Substitutions in a nanobody against a MIP18 family-like domain-containing protein

The surface that this nanobody covered on its target, a MIP18 family-like domain-containing protein, consisted of a beta strand, the acidic loop that followed it, and parts of the neighbouring helices. All structures and binding outcomes described here were predicted by computation, and none was measured in an assay.

Target sequence: MKFTDDQIADIGEEIINVLKTVYDPEIPVDIYELGLVYDVQISDDADVKIIMTLTTPNCPVAETLPQEVKDKVAEVENVKSVDLELTFEPSWNKDMMSEEAKFELGML

Starting nanobody sequence: QLQLVESGGGLVQAGGSMRLSCAASRNVSEAEVGWHRQAPGKQRELVAKITGRIIVYADSVKGRFTISRDNTKNTVYLQMNSLKVEDTAVYYCAARFIGLPEEYWGQGTQVTVSS

Computed backbone of the complex, before any changes:
């Protein structure tokens, strides 16, 4: 089914809202404000691809956090499918956090 | 108040690749920026757009085209791979700041894919 531009925008906004409910266990900030989500790609028929990273390649949640993201995004209304790519190019760094996240962590 | 200048178009063989650039006269990191195209005799259609972290692709280009943004250069790119004759069109860069009604359009760049 092809969605309108407005419908795709609504799906994208809801995906962002869902991503803000997923937290990094080491840093008390959601993964979106932390800058771990590099791209949310949405097709006209609501196939979703998420490109994300972790704070380190050796993160102990490397197996569970990406699956939590996939599962939660797949629950968004009208999402047809979710593919997730974990990447470390570029590697995450603290400057990728939002200004709000930096402020909450006392870095500003 | 915002000027958009496309570049990178031209003639390319089918199966080939091409990269379009859209240079903005000011910061567009907080704007919806996209590429549209219009083939002869057809209506203008969305190809790809980027808003923050969200990227939308038309089904016809999914997997072949990649939109990206370099905020240090105020430039948005469209990497087009595996080009087909049906990709022949004038490609336009367009932008709109979130929450504002004004749309800004470039003058377009011709892409011609020959068999």
């Amino acid at each position: 089914m092809k969605f309108t531009d407005d419908q795709i925008a609504d799906i994208g906004e809801e995906i962002i809202n869902v991503l803000k409910t997923v937290y990094d266990p080491e840093i008390p900030v959601d993964i979106y404000e932390l800058g771990l989500v590099y791209d949310v790609q949405i097709s006209d028929d609501a196939d979703v691809k998420i490109i994300m990273t972790l704070t380190t390649p050796n993160c102990p949640v490397a197996e569970t956090l990406p699956q939590e993201v996939k599962d939660k995004v797949a629950e968004v209304e009208n999402v047809k499918s979710v593919d997730l790519e974990l990447t470390f190019e570029p590697s995450w760094n603290k400057d990728m956090m939002s200004e709000e996240a930096k402020f909450e962590l006392g870095m500003l | 108040q915002l000027q958009l200048v496309e570049s990178g178009g031209g003639l390319v063989q089918a199966g080939g690749s091409m990269r379009l650039s859209c240079a903005a006269s000011r910061n567009v990191s907080e704007a919806e920026v996209g590429w549209h195209r219009q083939a002869p005799g057809k209506q203008r259609e969305l190809v790809a757009k980027i808003t923050g972290r969200i990227i939308v692709y038309a089904d016809s280009v999914k997997g072949r085209f990649t939109i990206s943004r370099d905020n240090t250069k105020n430039t948005v790119y469209l990497q087009m791979n595996s080009l087909k004759v049906e990709d022949t069109a004038v490609y336009y860069c367009a932008a709109r700041f979130i929450g504002l009604p004004e749309e800004y359009w470039g003058q377009g760049t011709q892409v011609t894919v020959s068999s």

Residues were numbered sequentially along each chain, not by an antibody scheme. In the starting design, the nanobody's second complementarity-determining region (CDR2) lay along the target strand, with backbone hydrogen bonds from Arg53 to target Val40, from Ile55 to target Val40 and Ile42, and from Tyr57 to target Ile42 and Asp44. Between these residues, Ile54 and Val56 rested against helical parts of the target. In the nanobody framework, Asp59 formed a salt bridge with target Lys2, and Lys62 formed one with target Asp47.

Each mutant carried a single substitution in the nanobody and was compared with the parent sequence, meaning the best design up to that point.

With the starting design as the baseline, Y57L raised predicted affinity for the target. Tyr57 had packed against target Gln41 and bonded to the backbone of Ile42 and Asp44, whereas leucine kept only the bond to Ile42. These contacts did not explain the gain, although a smaller, aliphatic side chain may have been easier to accommodate beside the strand. Y57L was carried forward into the parent sequence.

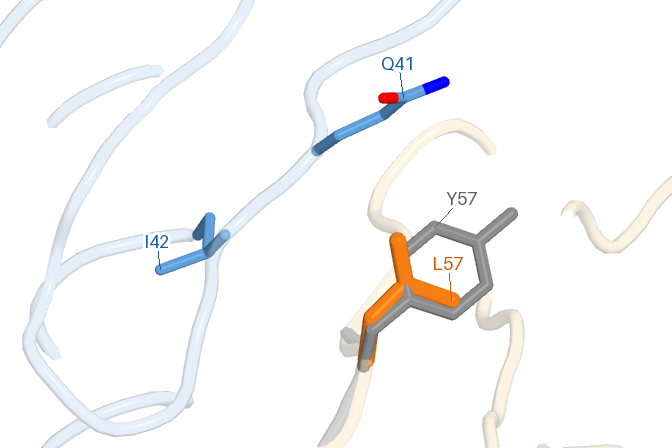
Y57L is shown with the old side chain in gray, the new one in orange, and target Gln41 and Ile42 in blue. Only one of the repeated predictions is pictured each time, with dashes for its possible hydrogen bonds; the text follows the consensus of the predictions, so the two can differ.

The V56I variant was predicted to bind about as well as the parent sequence. Valine and isoleucine both leaned on target Ile8, so the extra carbon found no new partner. Elsewhere, nanobody Asp59 came close to the like charge of target Asp47. Val56 was retained.

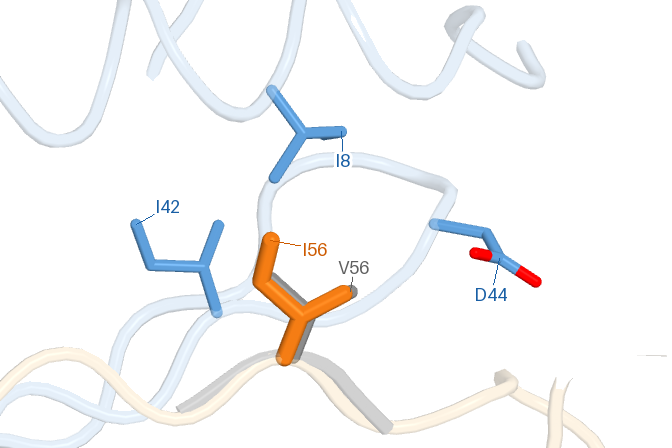
V56I is shown with target Ile8, Ile42 and Asp44.

The computed effect of L57R on binding was strongly unfavorable. Leu57 had paired with the backbone of target Ile42, but the arginine mutant could not be placed reliably on the target, leaving no contacts to interpret. A long, charged side chain may have suited this position poorly, despite the acidic residues in that part of the target.

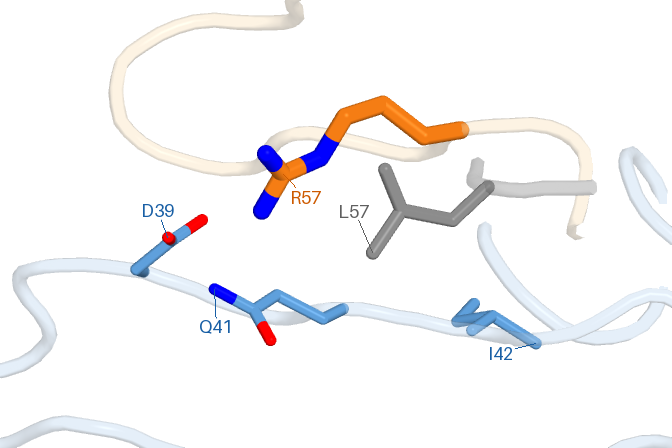
L57R is shown with target Asp39, Gln41 and Ile42.

Relative to the parent sequence, R53I greatly raised predicted affinity. In that parent, Arg53 had lain against target Tyr32 and hydrogen-bonded to its backbone. Isoleucine gave up this bond, kept the backbone pairing with target Val40, and nestled among Tyr32, Val37, Tyr38 and Val40. These aromatic and aliphatic residues made a largely nonpolar patch, which probably suited a compact hydrophobic side chain better than a charged one that is costly to remove from water. R53I joined Y57L in the parent sequence.

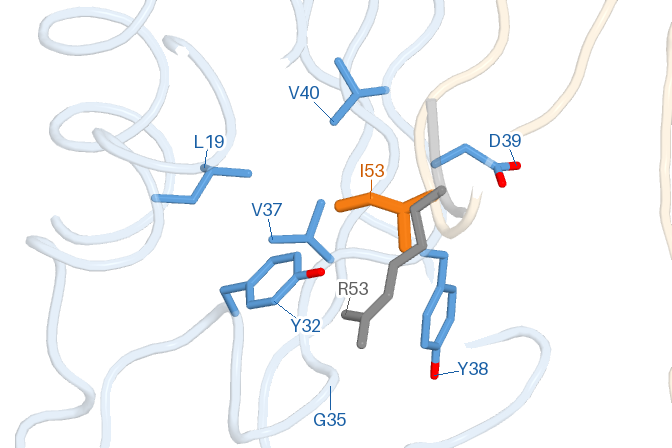
R53I is shown with target residues including Tyr32, Val37, Tyr38 and Val40.

The L57F variant was expected to bind about equally with its parent. Phenylalanine kept the backbone bond to target Ile42 and restored the contacts that tyrosine had made with Gln41 and Asp44, yet the added contacts brought no advantage. Since phenylalanine matched leucine where tyrosine had not, the tyrosine hydroxyl may have been a liability, though the two comparisons were made in different backgrounds. Leu57 stayed.

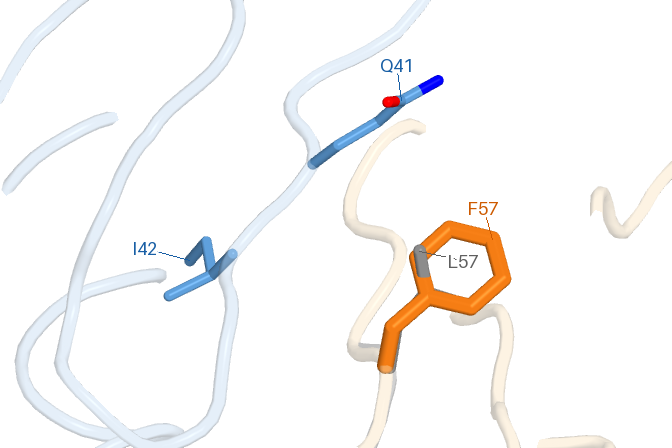
L57F is shown beside target Gln41 and Ile42.

For I55H, the modelled effect on binding was strongly unfavorable. Histidine preserved the packing of Ile55 against target Asp39 and Gln41 and its backbone bonds to Val40 and Ile42, and even added a hydrogen bond to Asp39. The contacts alone therefore did not account for the loss. One possibility was that the new bond merely replaced bonds to water, while isoleucine's hydrophobic surface and preference for strand geometry were lost.

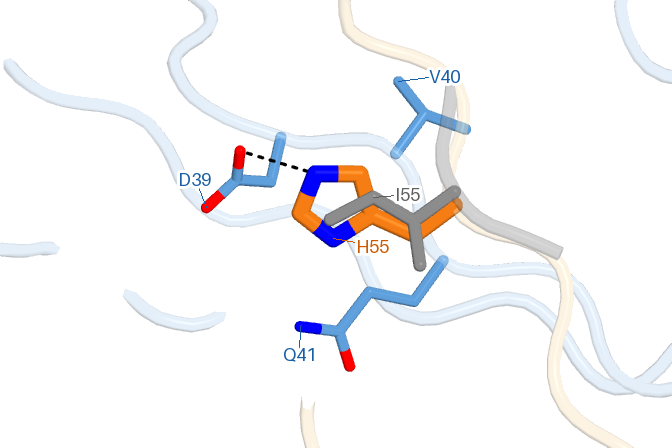
I55H is shown with target Asp39, Val40 and Gln41.

With the parent sequence as the baseline, L57W sharply lowered predicted affinity. Tryptophan only grazed target Ile42, and the backbone hydrogen bond that leucine had made there disappeared. Nanobody Ile53 gained a contact with target Ile16, which did not compensate. The bulky indole ring may have pushed this end of CDR2 away from the target strand.

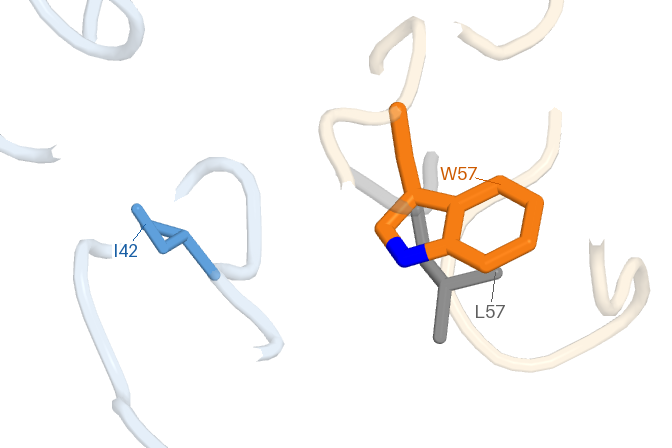
L57W is shown beside target Ile42.

The I54H variant was predicted to bind about as well as its parent. Ile54 had packed against target Gly12, Ile16 and Val40. With histidine, the nanobody adopted a different pose, in which the new residue touched target Met96 and hydrogen-bonded to its backbone. The similar outcome thus described another arrangement and was no evidence that histidine fitted the original site. Ile54 was kept.

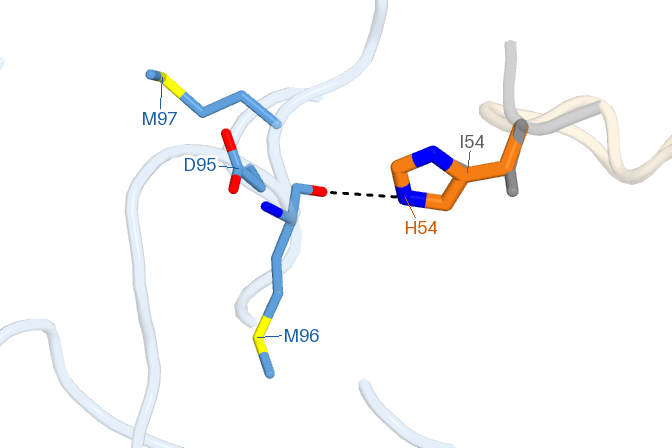
I54H is shown with target Asp95, Met96 and Met97, with the parent nanobody laid onto the new pose.

The computed effect of I55T on binding was unfavorable. Threonine kept the backbone bonds to target Val40 and Ile42 and the contact with Gln41, but exchanged packing against Asp39 for a hydrogen bond to it. Nanobody Ile53 also lost contact with target Tyr38. Threonine branches at the beta carbon as isoleucine does, so branching alone appeared insufficient. Together with I55H, this suggested that nonpolar surface was worth more here than a bond to target Asp39.

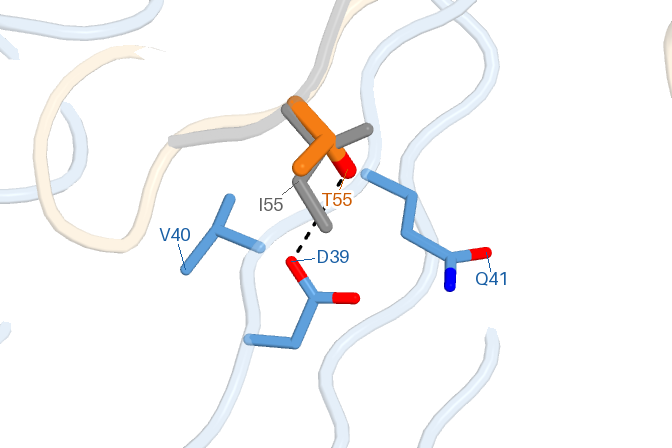
I55T is shown with target Asp39, Val40 and Gln41.

Compared with the parent sequence, I54S greatly lowered modelled affinity. The packing against target Gly12, Ile16 and Val40 was lost, the nanobody shifted to another pose, and serine made no consistent contact with the target. A small polar side chain probably could not fill the nonpolar space between helix and strand.

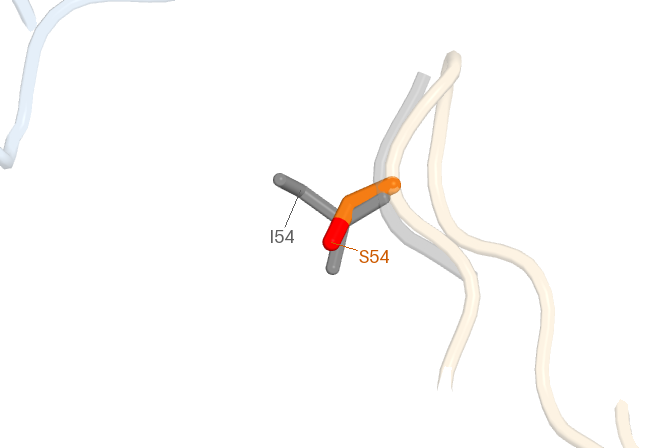
I54S is shown with the parent nanobody laid onto the new pose and no target residue near enough to draw.

The I53F variant was predicted to bind far worse than its parent. Ile53 had fitted among target Tyr32, Val37, Tyr38 and Val40, whereas the phenylalanine mutant yielded no dependable model of the complex. Both side chains are hydrophobic, so the likely difference was shape, with a broad, rigid ring failing to fit where a compact branched chain had.

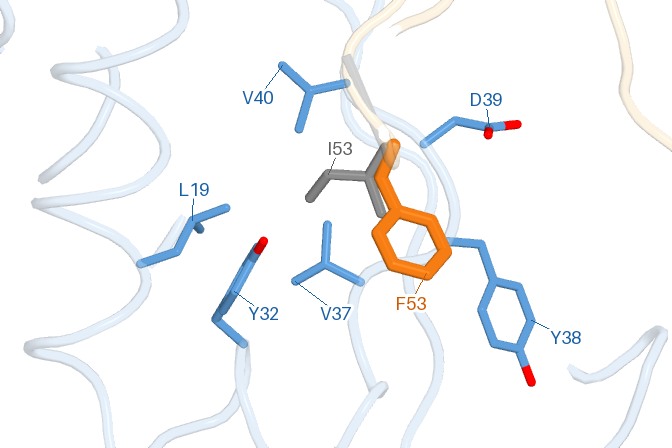
I53F is shown laid onto the parent's pose, with target residues including Tyr32, Val37, Tyr38 and Val40.

For I54M, the predicted effect on binding was strongly unfavorable. The pose changed, and methionine found no stable partner to replace target Gly12, Ile16 and Val40. Methionine is nonpolar and close to isoleucine in size, but it is unbranched and more flexible. Holding the original pose therefore seemed to depend on isoleucine's shape as well as its hydrophobicity.

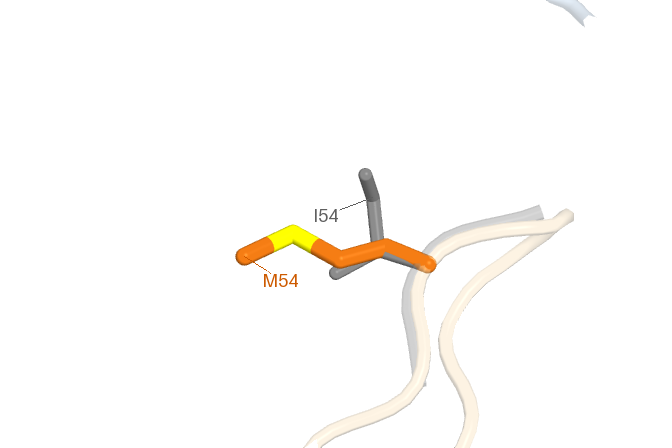
I54M is shown with the parent nanobody laid onto the new pose and no target residue within drawing range.

Against the parent sequence, I53K lowered predicted affinity. Lysine retained the contact with target Tyr32 and the backbone bond to Val40, but lost the side-chain packing against Val37, Tyr38 and Val40. It resembled the earlier arginine in this respect, supporting the inference that long, charged side chains made poor use of this patch.

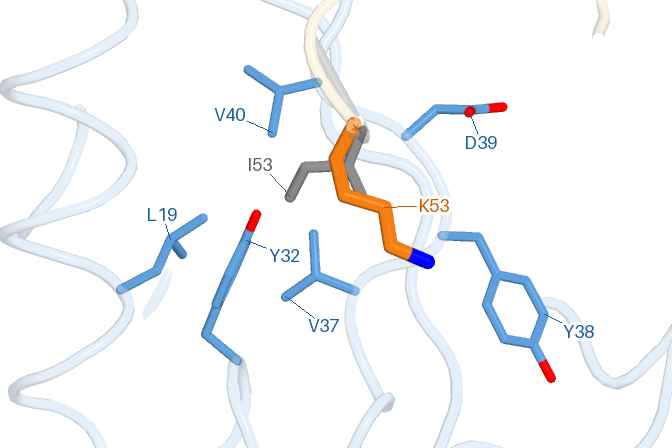
I53K is shown with target residues including Tyr32, Val37, Tyr38 and Val40.

The A58R variant was predicted to bind better than its parent. Ala58 had only brushed target Asp44. Arginine packed against that residue and formed salt bridges with both it and target Asp5. Its length and positive charge plausibly allowed it to engage acidic groups that a methyl side chain could not use. A58R was carried forward alongside R53I and Y57L.

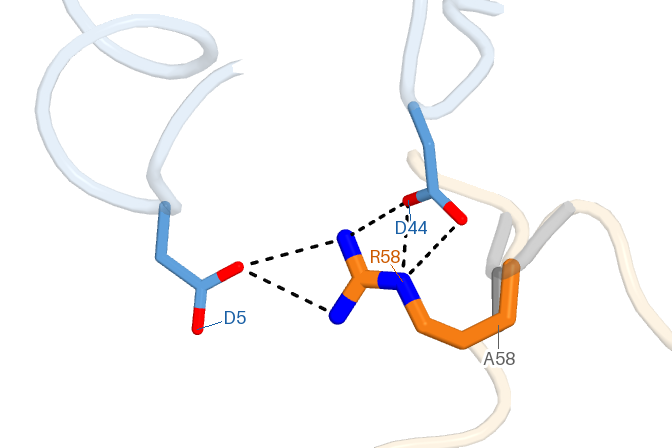
A58R is shown with target Asp5 and Asp44.

When I53F was tried in this new parent sequence, its computed effect on binding was again strongly unfavorable. The close fit of Ile53 against target Tyr32, Val37, Tyr38 and Val40 gave way to a complex that could not be modelled with confidence. Having Arg58 in the nanobody evidently did not offset the cost of the ring.

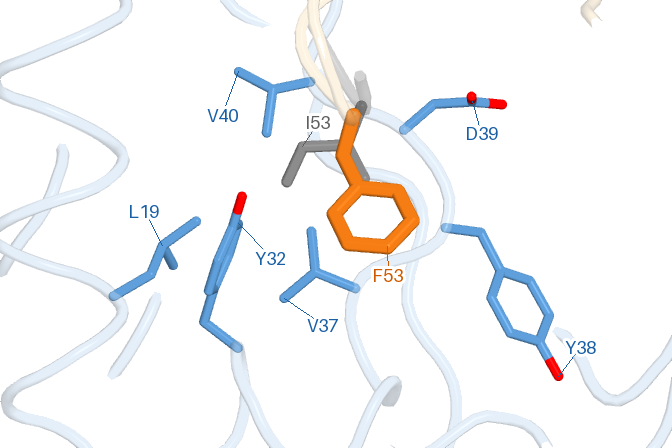
I53F is shown with target Leu19, Tyr32 and Val37 through Val40.

With the parent sequence as the baseline, I54R greatly lowered expected affinity. No reliable placement of the mutant emerged, so its contacts were unknown. In the parent's pose, arginine would have brought a large, charged group to target Gly12, Ile16 and Val40, a nonpolar site that was probably ill suited to it.

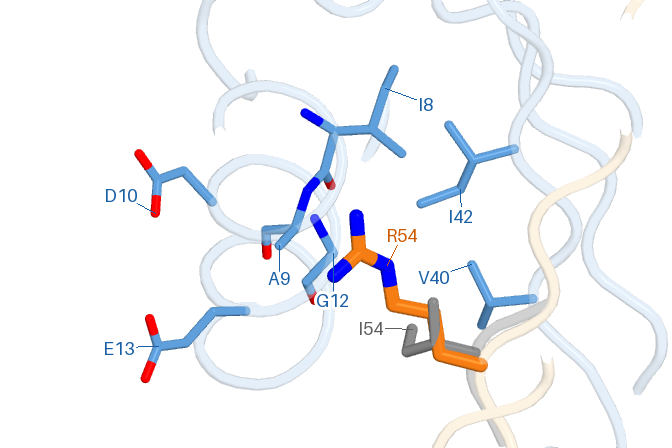
I54R is shown laid onto the parent's pose, with target residues including Ile8, Gly12, Glu13, Val40 and Ile42.

The I53Y variant was predicted to bind far worse than its parent. As with phenylalanine, the nanobody's position on the target became uncertain, and no contacts could be assigned in place of those of Ile53. The agreement between the two residues suggested that an aromatic ring was too bulky or rigid for the patch around target Tyr32 and Val40. Ile53 was retained.

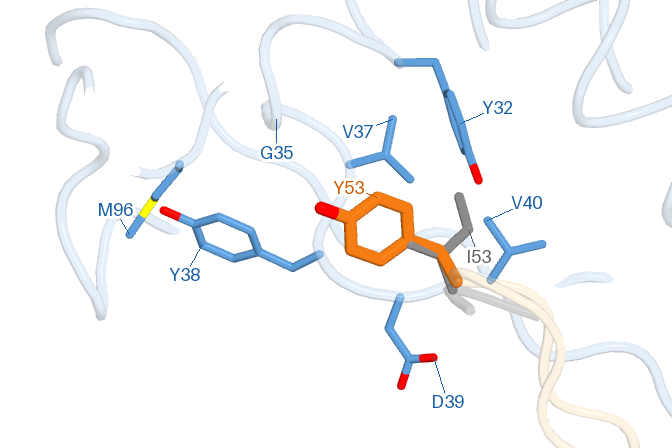
I53Y is shown with target residues including Tyr32, Val37, Tyr38, Val40 and Met96.

The best design of the series combined R53I, Y57L and A58R. It was predicted to bind far better than the starting design, and its interface was modelled with confidence.

Final nanobody sequence: QLQLVESGGGLVQAGGSMRLSCAASRNVSEAEVGWHRQAPGKQRELVAKITGIIIVLRDSVKGRFTISRDNTKNTVYLQMNSLKVEDTAVYYCAARFIGLPEEYWGQGTQVTVSS

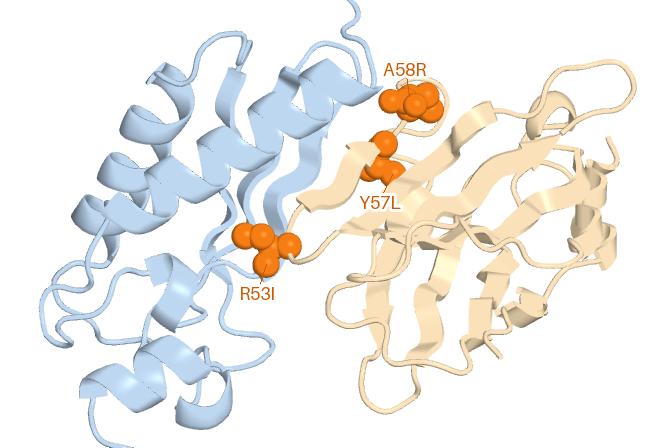
The whole final complex is shown with the target in pale blue, the nanobody in pale orange, and the side chains of Ile53, Leu57 and Arg58 as orange spheres.

Overall, the predictions favored a binder whose CDR2 paired through its backbone with target Val40 and Ile42 and carried branched, nonpolar side chains at positions 53 to 55. Isoleucine suited position 53 against target Tyr32, Val37, Tyr38 and Val40, position 54 against target Gly12, Ile16 and Val40, and position 55 across target Asp39 and Gln41. Position 56 accepted valine or isoleucine, and position 57 leucine or phenylalanine. Arginine was favored at position 58, within reach of target Asp5 and Asp44. Framework Asp59 hydrogen-bonded to target Asp44 despite their like charges, and Lys62 kept its salt bridge to target Asp47, but neither position was varied.

The predictions argued against positively charged or aromatic side chains at nanobody position 53, histidine or threonine at 55, and arginine, tryptophan or, less strongly, tyrosine at 57. Serine, methionine and arginine were all costly at 54, and histidine broke even only in a different pose. What they favored for this target was compact, well-fitted hydrophobic side chains along the paired strand, with positive charge placed just beyond them, facing the acidic loop.